Substitutions in a minibinder against a Ktedonobacter DUF1877 family protein

The target is a DUF1877 family protein from Ktedonobacter.

Target sequence: MDLTSDAFIATEIELEETQFMSQGNPGQFFPTMQGKNVDPLMLAQLELIVTDVEKGSLHDILASLDERMLGEAESTERWVYQFPTPLTTRLAALQDAEISRYGAQWGATKEWQSKKGLPPTEAATQFLQQLCQLAVRAHAETKNMYMWISL

Starting minibinder: MSKSFKKRILARLKRIIEKGMEKSSEETKEFLQKLYELIVKLSPDHIDIDDLEEIREELREIAEESKKYDDEIVPKVAAALLWLVKVMLVLKQ

The two are predicted to dock like this:
Amino acid sequence: MDLTSDAFIATEIELEETQFMSQGNPGQFFPTMQGKNVDPLMLAQLELIVTDVEKGSLHDILASLDERMLGEAESTERWVYQFPTPLTTRLAALQDAEISRYGAQWGATKEWQSKKGLPPTEAATQFLQQLCQLAVRAHAETKNMYMWISL
Amino acid sequence: MSKSFKKRILARLKRIIEKGMEKSSEETKEFLQKLYELIVKLSPDHIDIDDLEEIREELREIAEESKKYDDEIVPKVAAALLWLVKVMLVLKQ
């Protein structure tokens, strides 16, 4: 059971000028990390973990989910999550020790623990490390970070 | 989560189910029909926590039972509905 969870970087103009929003996958158009089985709930948990415990609650992050999901027209078949800029900025700044610590915290969530066939801490940490590498590039190129979440 | 967002996700999943019904085995059609009925239960603006919990458990069962068959559409639709229901449960608490 695999949900596509490809993270990529692009400007808003690049999203509009390419055909990605109507067809294809992000790897055809943008710098992309391929992934599986990361959904918007798991991304909200990650945000809570890496942006400090004083930054509100999981409820508040999830209440804003509608604002973060692109593709509002009835004809769109793309569920594209836009990382908020503070989250992308934080991911770009994480050091190796923080990545290991936050990856362990993220891997301890029920959502990672319930996945079959994966060592949760290791899988979560590897996914986080790839997100951080992509975020560093997004910062360097003045681009936004997104995740294509597809069936 | 806004009512508009939930409706957009459910409408898309409903269309995927409808297309899947045209080309699926009888076993897969039975699972797709169950998923369709769960989408109907999720459609009202107000759903209490007990009903959401019951739907979550049924989705888990459908996803697990459908792995026996050579069709990926049922587990994928169930997974999408599961994360939506989990988000709804957090927002109600």

All structures here are computer models, and the effects on binding are predicted from them rather than measured.

The first trial makes E64D and W83F in the starting design, our initial template. Binder Glu64 only grazes target Lys116, while Trp83 lies against target Asp39, Pro40 and Trp79. The predicted effect on binding is neutral, so the template stays. Asp64 has no lasting contact, and Phe83 keeps the old partners while adding target Leu41 and Leu65. A smaller ring seems to be tolerated here.

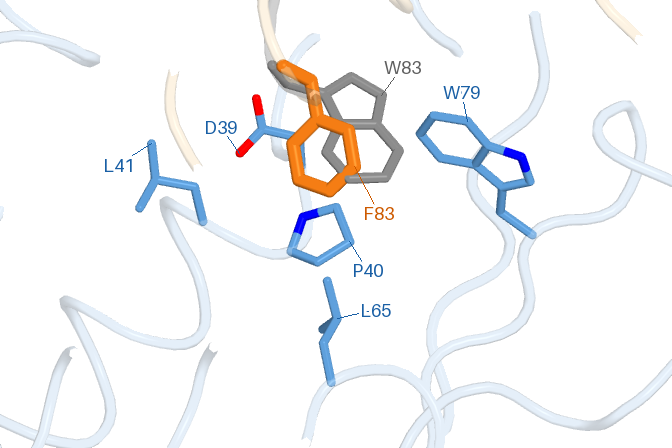
W83F near target Asp39, Pro40, Leu41, Leu65 and Trp79, with the old side chain gray, the new one orange and target residues blue. Dashes in these pictures mark polar contacts in a single prediction; the text follows the consensus of the predictions, so the two can differ.

Next come S2K and A80V. Binder Ser2 hydrogen-bonds to target Asp66, and Ala80 sits against target Trp79. The pair is a large predicted improvement and becomes the template. Lys2 rests on Asp66 and bonds to it through the backbone, while Val80 touches both Trp79 and target Leu151. Valine probably fills a hydrophobic space that alanine leaves open, though either substitution could be responsible.

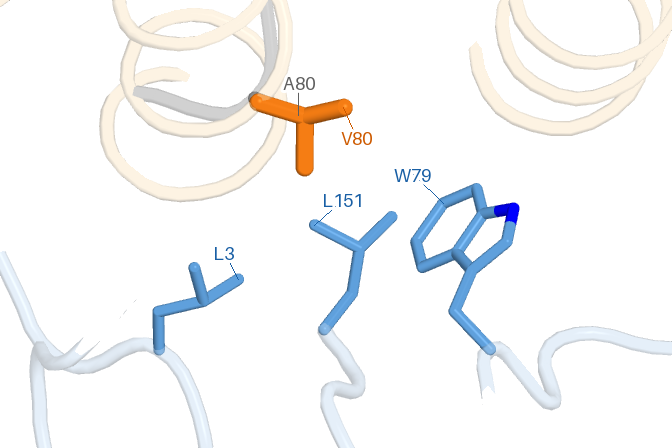
A80V beside target Leu3, Trp79 and Leu151.

Consider K76E with L91I. Binder Lys76 leans on target Leu151, and Leu91 nestles against target His59, Leu62 and Ala63, with a backbone hydrogen bond to His59. Predicted affinity falls far below the template's. The binder cannot be placed reliably, so there are no new contacts to read. One possibility is that Glu76 is repelled by the terminal carboxylate of Leu151, where the modelled target chain ends.

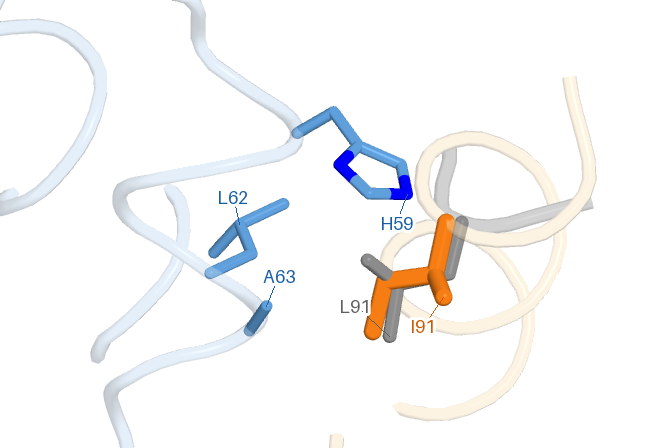
L91I beside target His59, Leu62 and Ala63.

A63M and E64K change two residues in the binder's third helix, neither in steady contact with the target. When they are modelled, the complex is about as stable as before, and the template is kept. Neither new side chain engages the target, which probably explains why even a charge reversal matters so little.

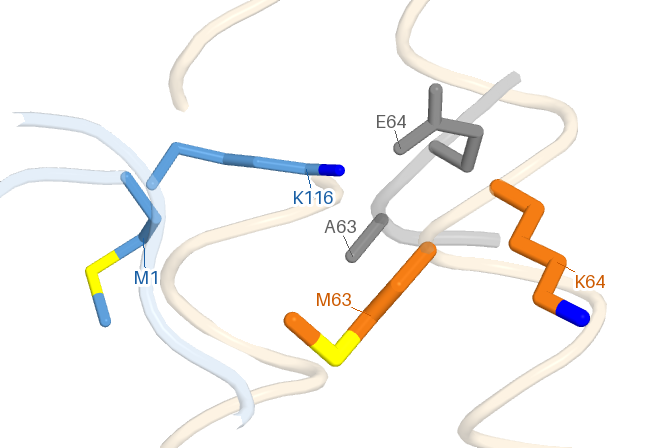
A63M and E64K, shown with target Met1 and Lys116.

R15G and V77A shorten binder residues that just brush target Glu74 and Leu151, respectively. Judged against the template, the effect is a reduction in predicted binding. Both light contacts disappear, and binder Ala79 leaves target Met1. Glycine may also loosen the first helix, since it favors helical structure much less than arginine does.

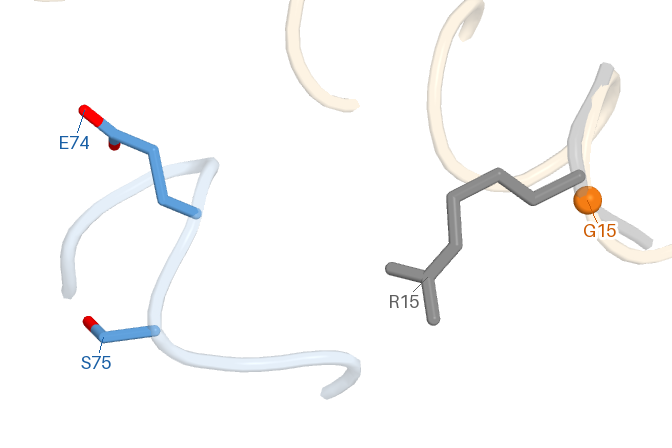
R15G near target Glu74 and Ser75.

The next trial pairs K2M with R8K. Binder Lys2 contacts target Asp66, whereas Arg8 has no steady partner in this template. The prediction is a step backward. Neither Met2 nor Lys8 holds on to the target, and both changes may remove something useful near the acidic Asp66, although only position 2 loses a steady contact.

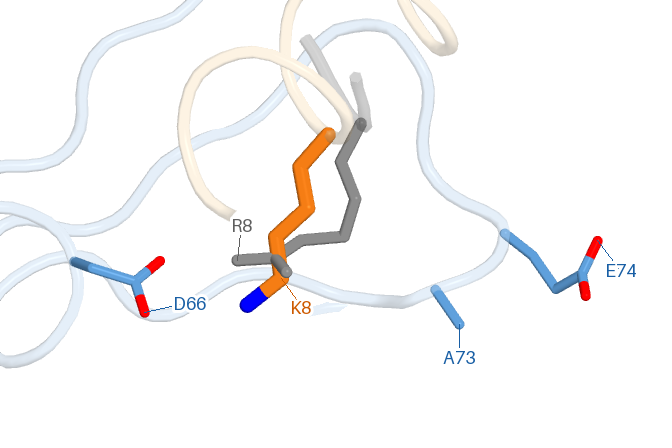
R8K near target Asp66, Ala73 and Glu74.

Now take R8F and E64P, at two binder positions without lasting target contacts. Relative to the template, predicted affinity is lowered. Phe8 does reach target Ala73 and Trp79, but Pro64 touches nothing on the target. Proline lacks the amide hydrogen that a helix needs, so strain in the third helix could outweigh any gain.

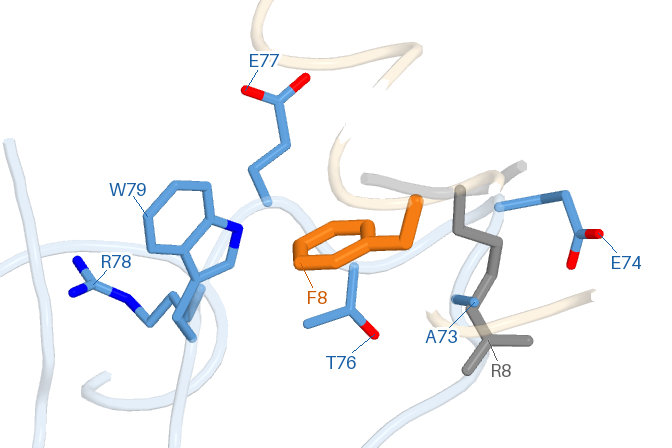
R8F beside target Ala73, Trp79 and the residues between them.

L82D and V87L both fall in the fourth helix. Binder Leu82 has no regular target partner, and Val87 presses on target Leu62. In the model, the complex is severely destabilized, and no trustworthy binding arrangement emerges. Aspartate may disrupt the binder's own hydrophobic packing, or the larger Leu87 may crowd the interface.

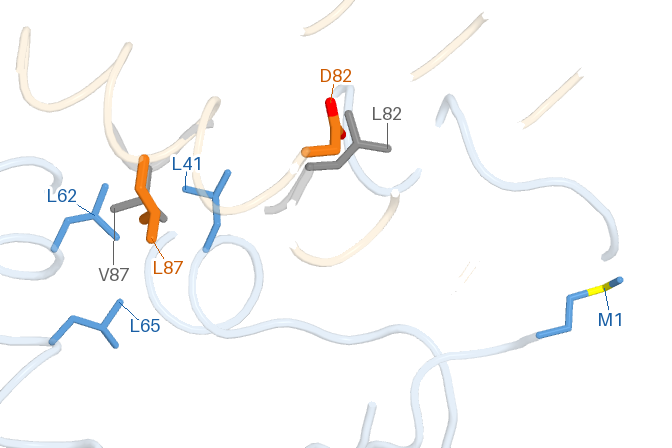
V87L and L82D, shown with target Met1, Leu41, Leu62 and Leu65.

R12I and R15Y replace two arginines on the first helix. Binder Arg12 lies along target Thr76 and Trp79, and Arg15 skims target Glu74. The predicted effect is weaker binding than the template's. Ile12 touches Thr76 and target Glu77 but loses Trp79, and Tyr15 finds no partner. Long, positive side chains plausibly suit this acidic stretch better.

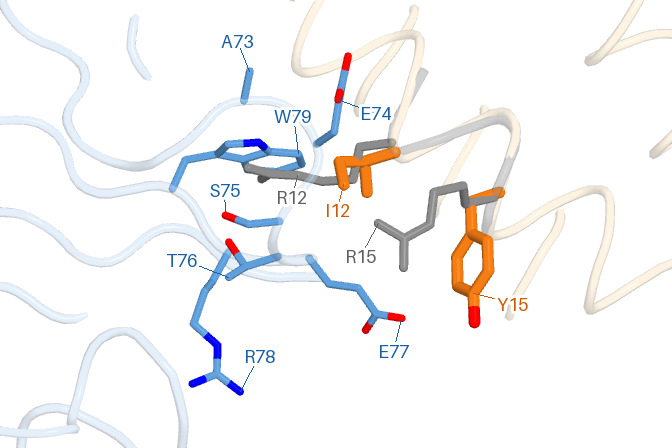
R12I and R15Y alongside target residues Ala73 through Trp79.

Next are R8Y and P75F. Binder Arg8 has no steady contact, while Pro75 rests on target Met1. This is a large predicted regression from the template. Tyr8 lies against target Gly71, Glu72 and Ala73 and hydrogen-bonds to the Gly71 backbone, but Phe75 loses Met1. The compact proline may fit, or shape the fourth helix, in a way that phenylalanine cannot.

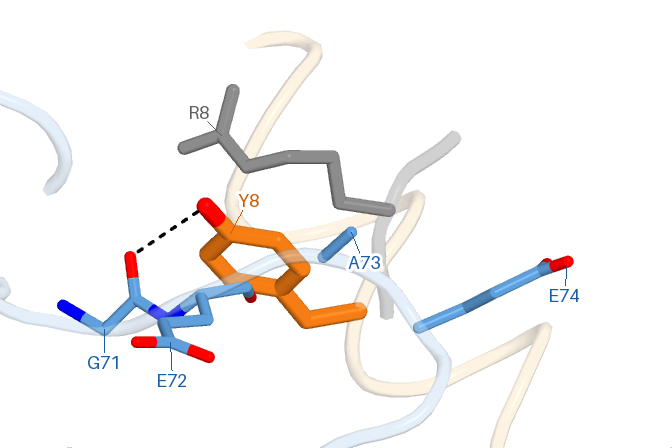
R8Y beside target Gly71, Glu72, Ala73 and Glu74.

Consider R12S together with L91I. Binder Arg12 contacts target Thr76 and Trp79, and Leu91 covers target His59, Leu62 and Ala63. Predicted affinity drops below the template's. Ser12 hydrogen-bonds to Trp79 and the Thr76 backbone, while Ile91 keeps His59 and Leu62 but misses Ala63. The new bonds may not repay the lost charge and packing. Since Ile91 permits a bound model here, K76E is the likelier cause of the earlier collapse.

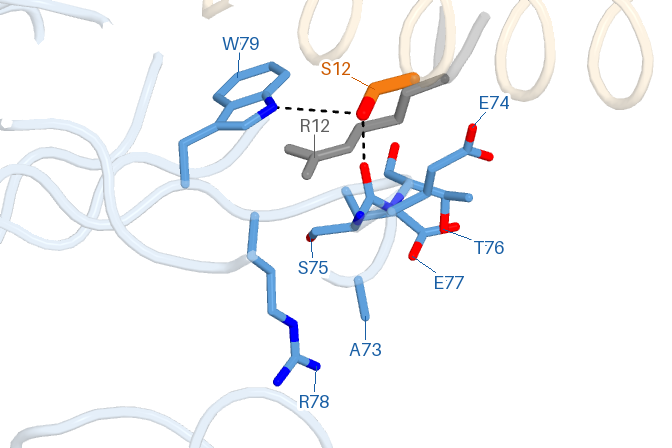
R12S alongside target residues Ala73 through Trp79.

P75L and A78V alter binder Pro75, which touches target Met1, and Ala78, which has no steady target contact. When they are modelled, the complex is less stable than the template's. Neither new residue engages the target. Leucine loses Met1 just as phenylalanine does, which suggests that proline suits position 75, although Val78 could contribute to the drop.

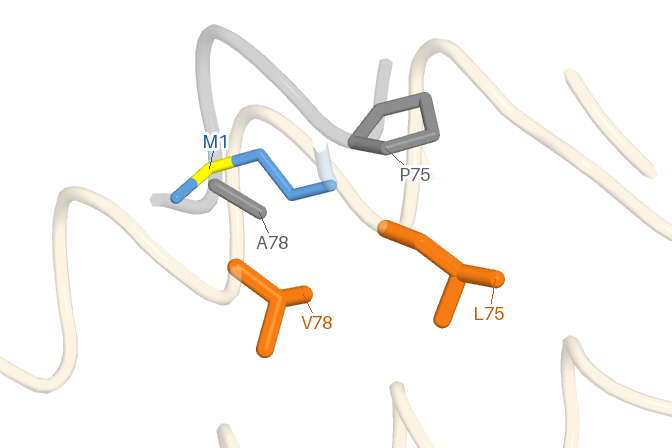
P75L and A78V, shown with target Met1.

K2H and L91N act at opposite ends of the binder, where Lys2 meets target Asp66 and Leu91 meets target His59, Leu62 and Ala63. The effect is a large reduction in predicted binding, with no dependable model of the complex. A short, polar asparagine is probably a poor match for that largely nonpolar patch, though His2 may share the blame.

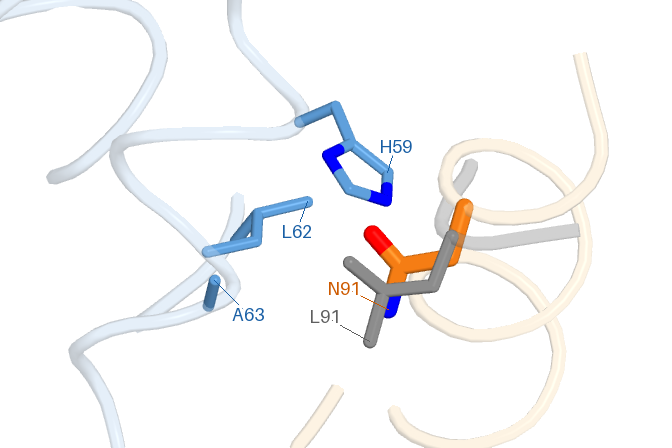
L91N beside target His59, Leu62 and Ala63.

K76M and K86Q remove two positive charges. Binder Lys76 touches target Leu151, while Lys86 lies on target Leu41 and forms a salt bridge with target Glu111. The prediction is a regression from the template. The binder shifts, Met76 contacts target Met1 instead of Leu151, and Gln86 keeps Leu41 without the salt bridge. Lysine probably serves well by offering both a nonpolar stem and a charged tip.

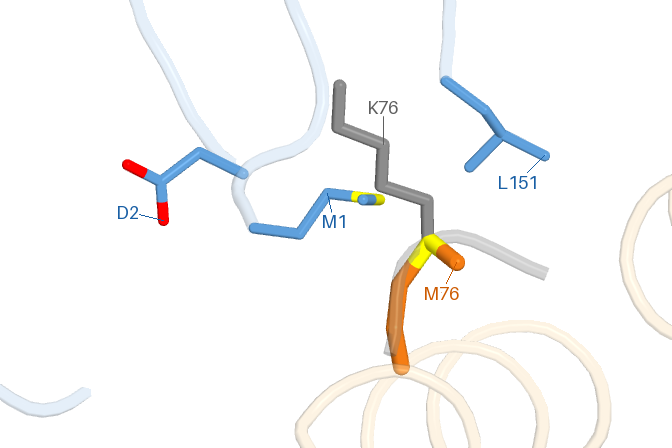
K76M near target Met1, Asp2 and Leu151.

Now take S66G and W83M. Binder Ser66 has no lasting target contact, and Trp83 sits against target Asp39, Pro40 and Leu65. Predicted affinity is raised, and this becomes the template. The binder settles into a different position, with Met83 on Asp39, Pro40 and target Leu41. Binder Phe5 gains Pro40, and Arg8 bonds to the backbone of target Leu70. Flexible methionine may allow a closer fit than a rigid ring. Gly66 stays off the target, but an indirect effect is possible.

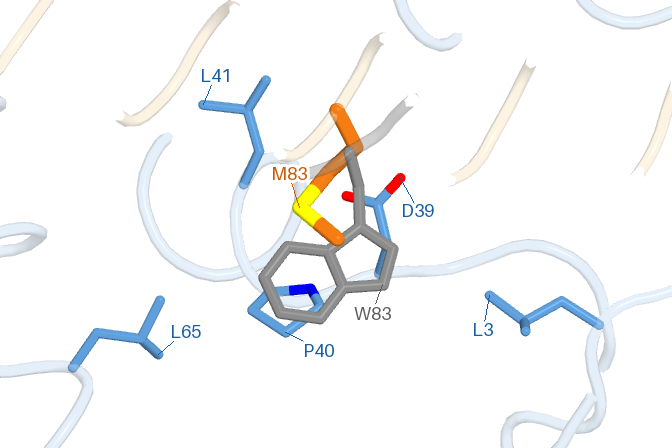
W83M among target Leu3, Asp39, Pro40, Leu41 and Leu65.

L13F and L91E change binder Leu13, which lightly touches target Leu151, and Leu91, still against target His59, Leu62 and Ala63. In the model, the complex is greatly destabilized relative to the new template. The binder moves, and Phe13 reaches target Trp79 and Leu151, but Glu91 retains only His59. Putting a charge against Leu62 and Ala63 is likely costly, in keeping with the asparagine result.

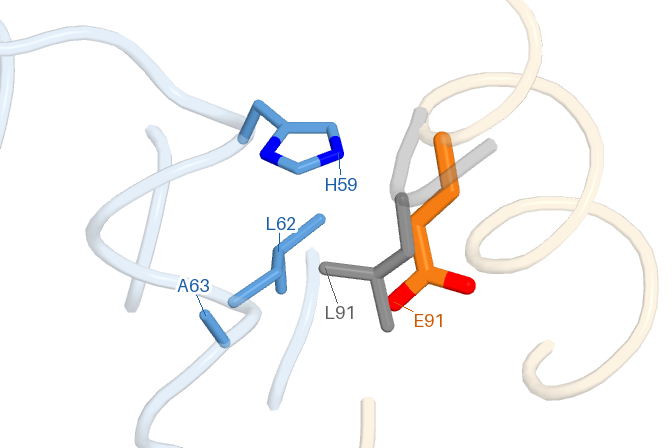
L91E beside target His59, Leu62 and Ala63.

Next come R8Q and E53K. Binder Arg8 now hydrogen-bonds to the backbone of target Leu70, Ser75 and Arg78, while Glu53 has no steady target contact. The predicted effect on binding is an improvement, and both are carried forward. Gln8 bonds to the backbone of Leu70 and target Gly71, lies against target Thr76 and Trp79, and makes a backbone hydrogen bond with Trp79. Its shorter amide, able to donate and accept bonds, may fit this loop better. Lys53 stays clear of the target but could help through overall charge.

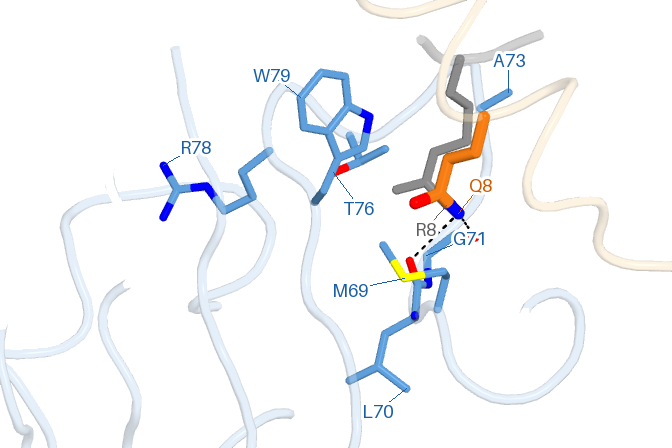
R8Q among target Met69, Leu70, Gly71, Thr76 and Trp79.

That last design is the best overall. It carries S2K, R8Q, E53K, S66G, A80V and W83M, has a confidently modelled interface, and is predicted to bind far better than the start.

Final minibinder: MKKSFKKQILARLKRIIEKGMEKSSEETKEFLQKLYELIVKLSPDHIDIDDLKEIREELREIAEEGKKYDDEIVPKVAAVLLMLVKVMLVLKQ

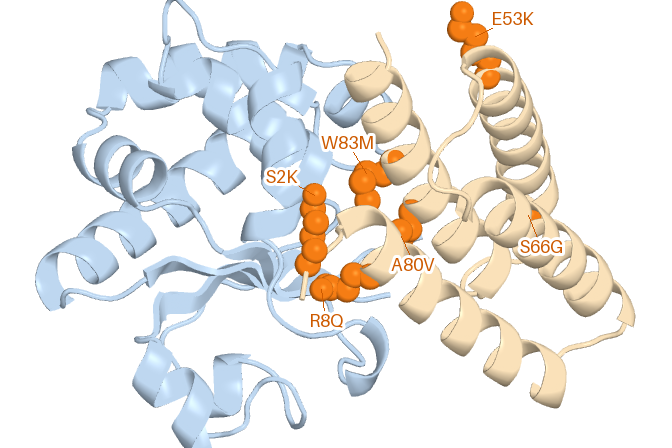
The final complex, with the target pale blue, the binder pale orange and side chains that differ from the start as orange spheres.

For this target, the predictions favor a fourth binder helix with moderately sized hydrophobic side chains: Val80 on target Trp79 and Leu151, Met83 on target Pro40 and Leu41, and Val87, Val90 and Leu91 around target Leu62. Lysines suit the edges, with Lys76 by target Met1 and Leu151, and Lys86 paired with target Glu111.

On the first helix, they favor Phe5 against target Pro40, Leu65 and Met69, and Ile9 and Leu13 against target Trp79. Gln8, Arg12 and Arg15 supply hydrogen bonds to the target backbone between Leu70 and Glu77.

The models argue against polar or charged residues at binder position 91, removing the positive charges at 12, 15, 76 and 86, and replacing Pro75 with something bulky. Proline within the third helix and aspartate at 82 also look risky. Because the substitutions all come in pairs, each single-position preference remains an inference.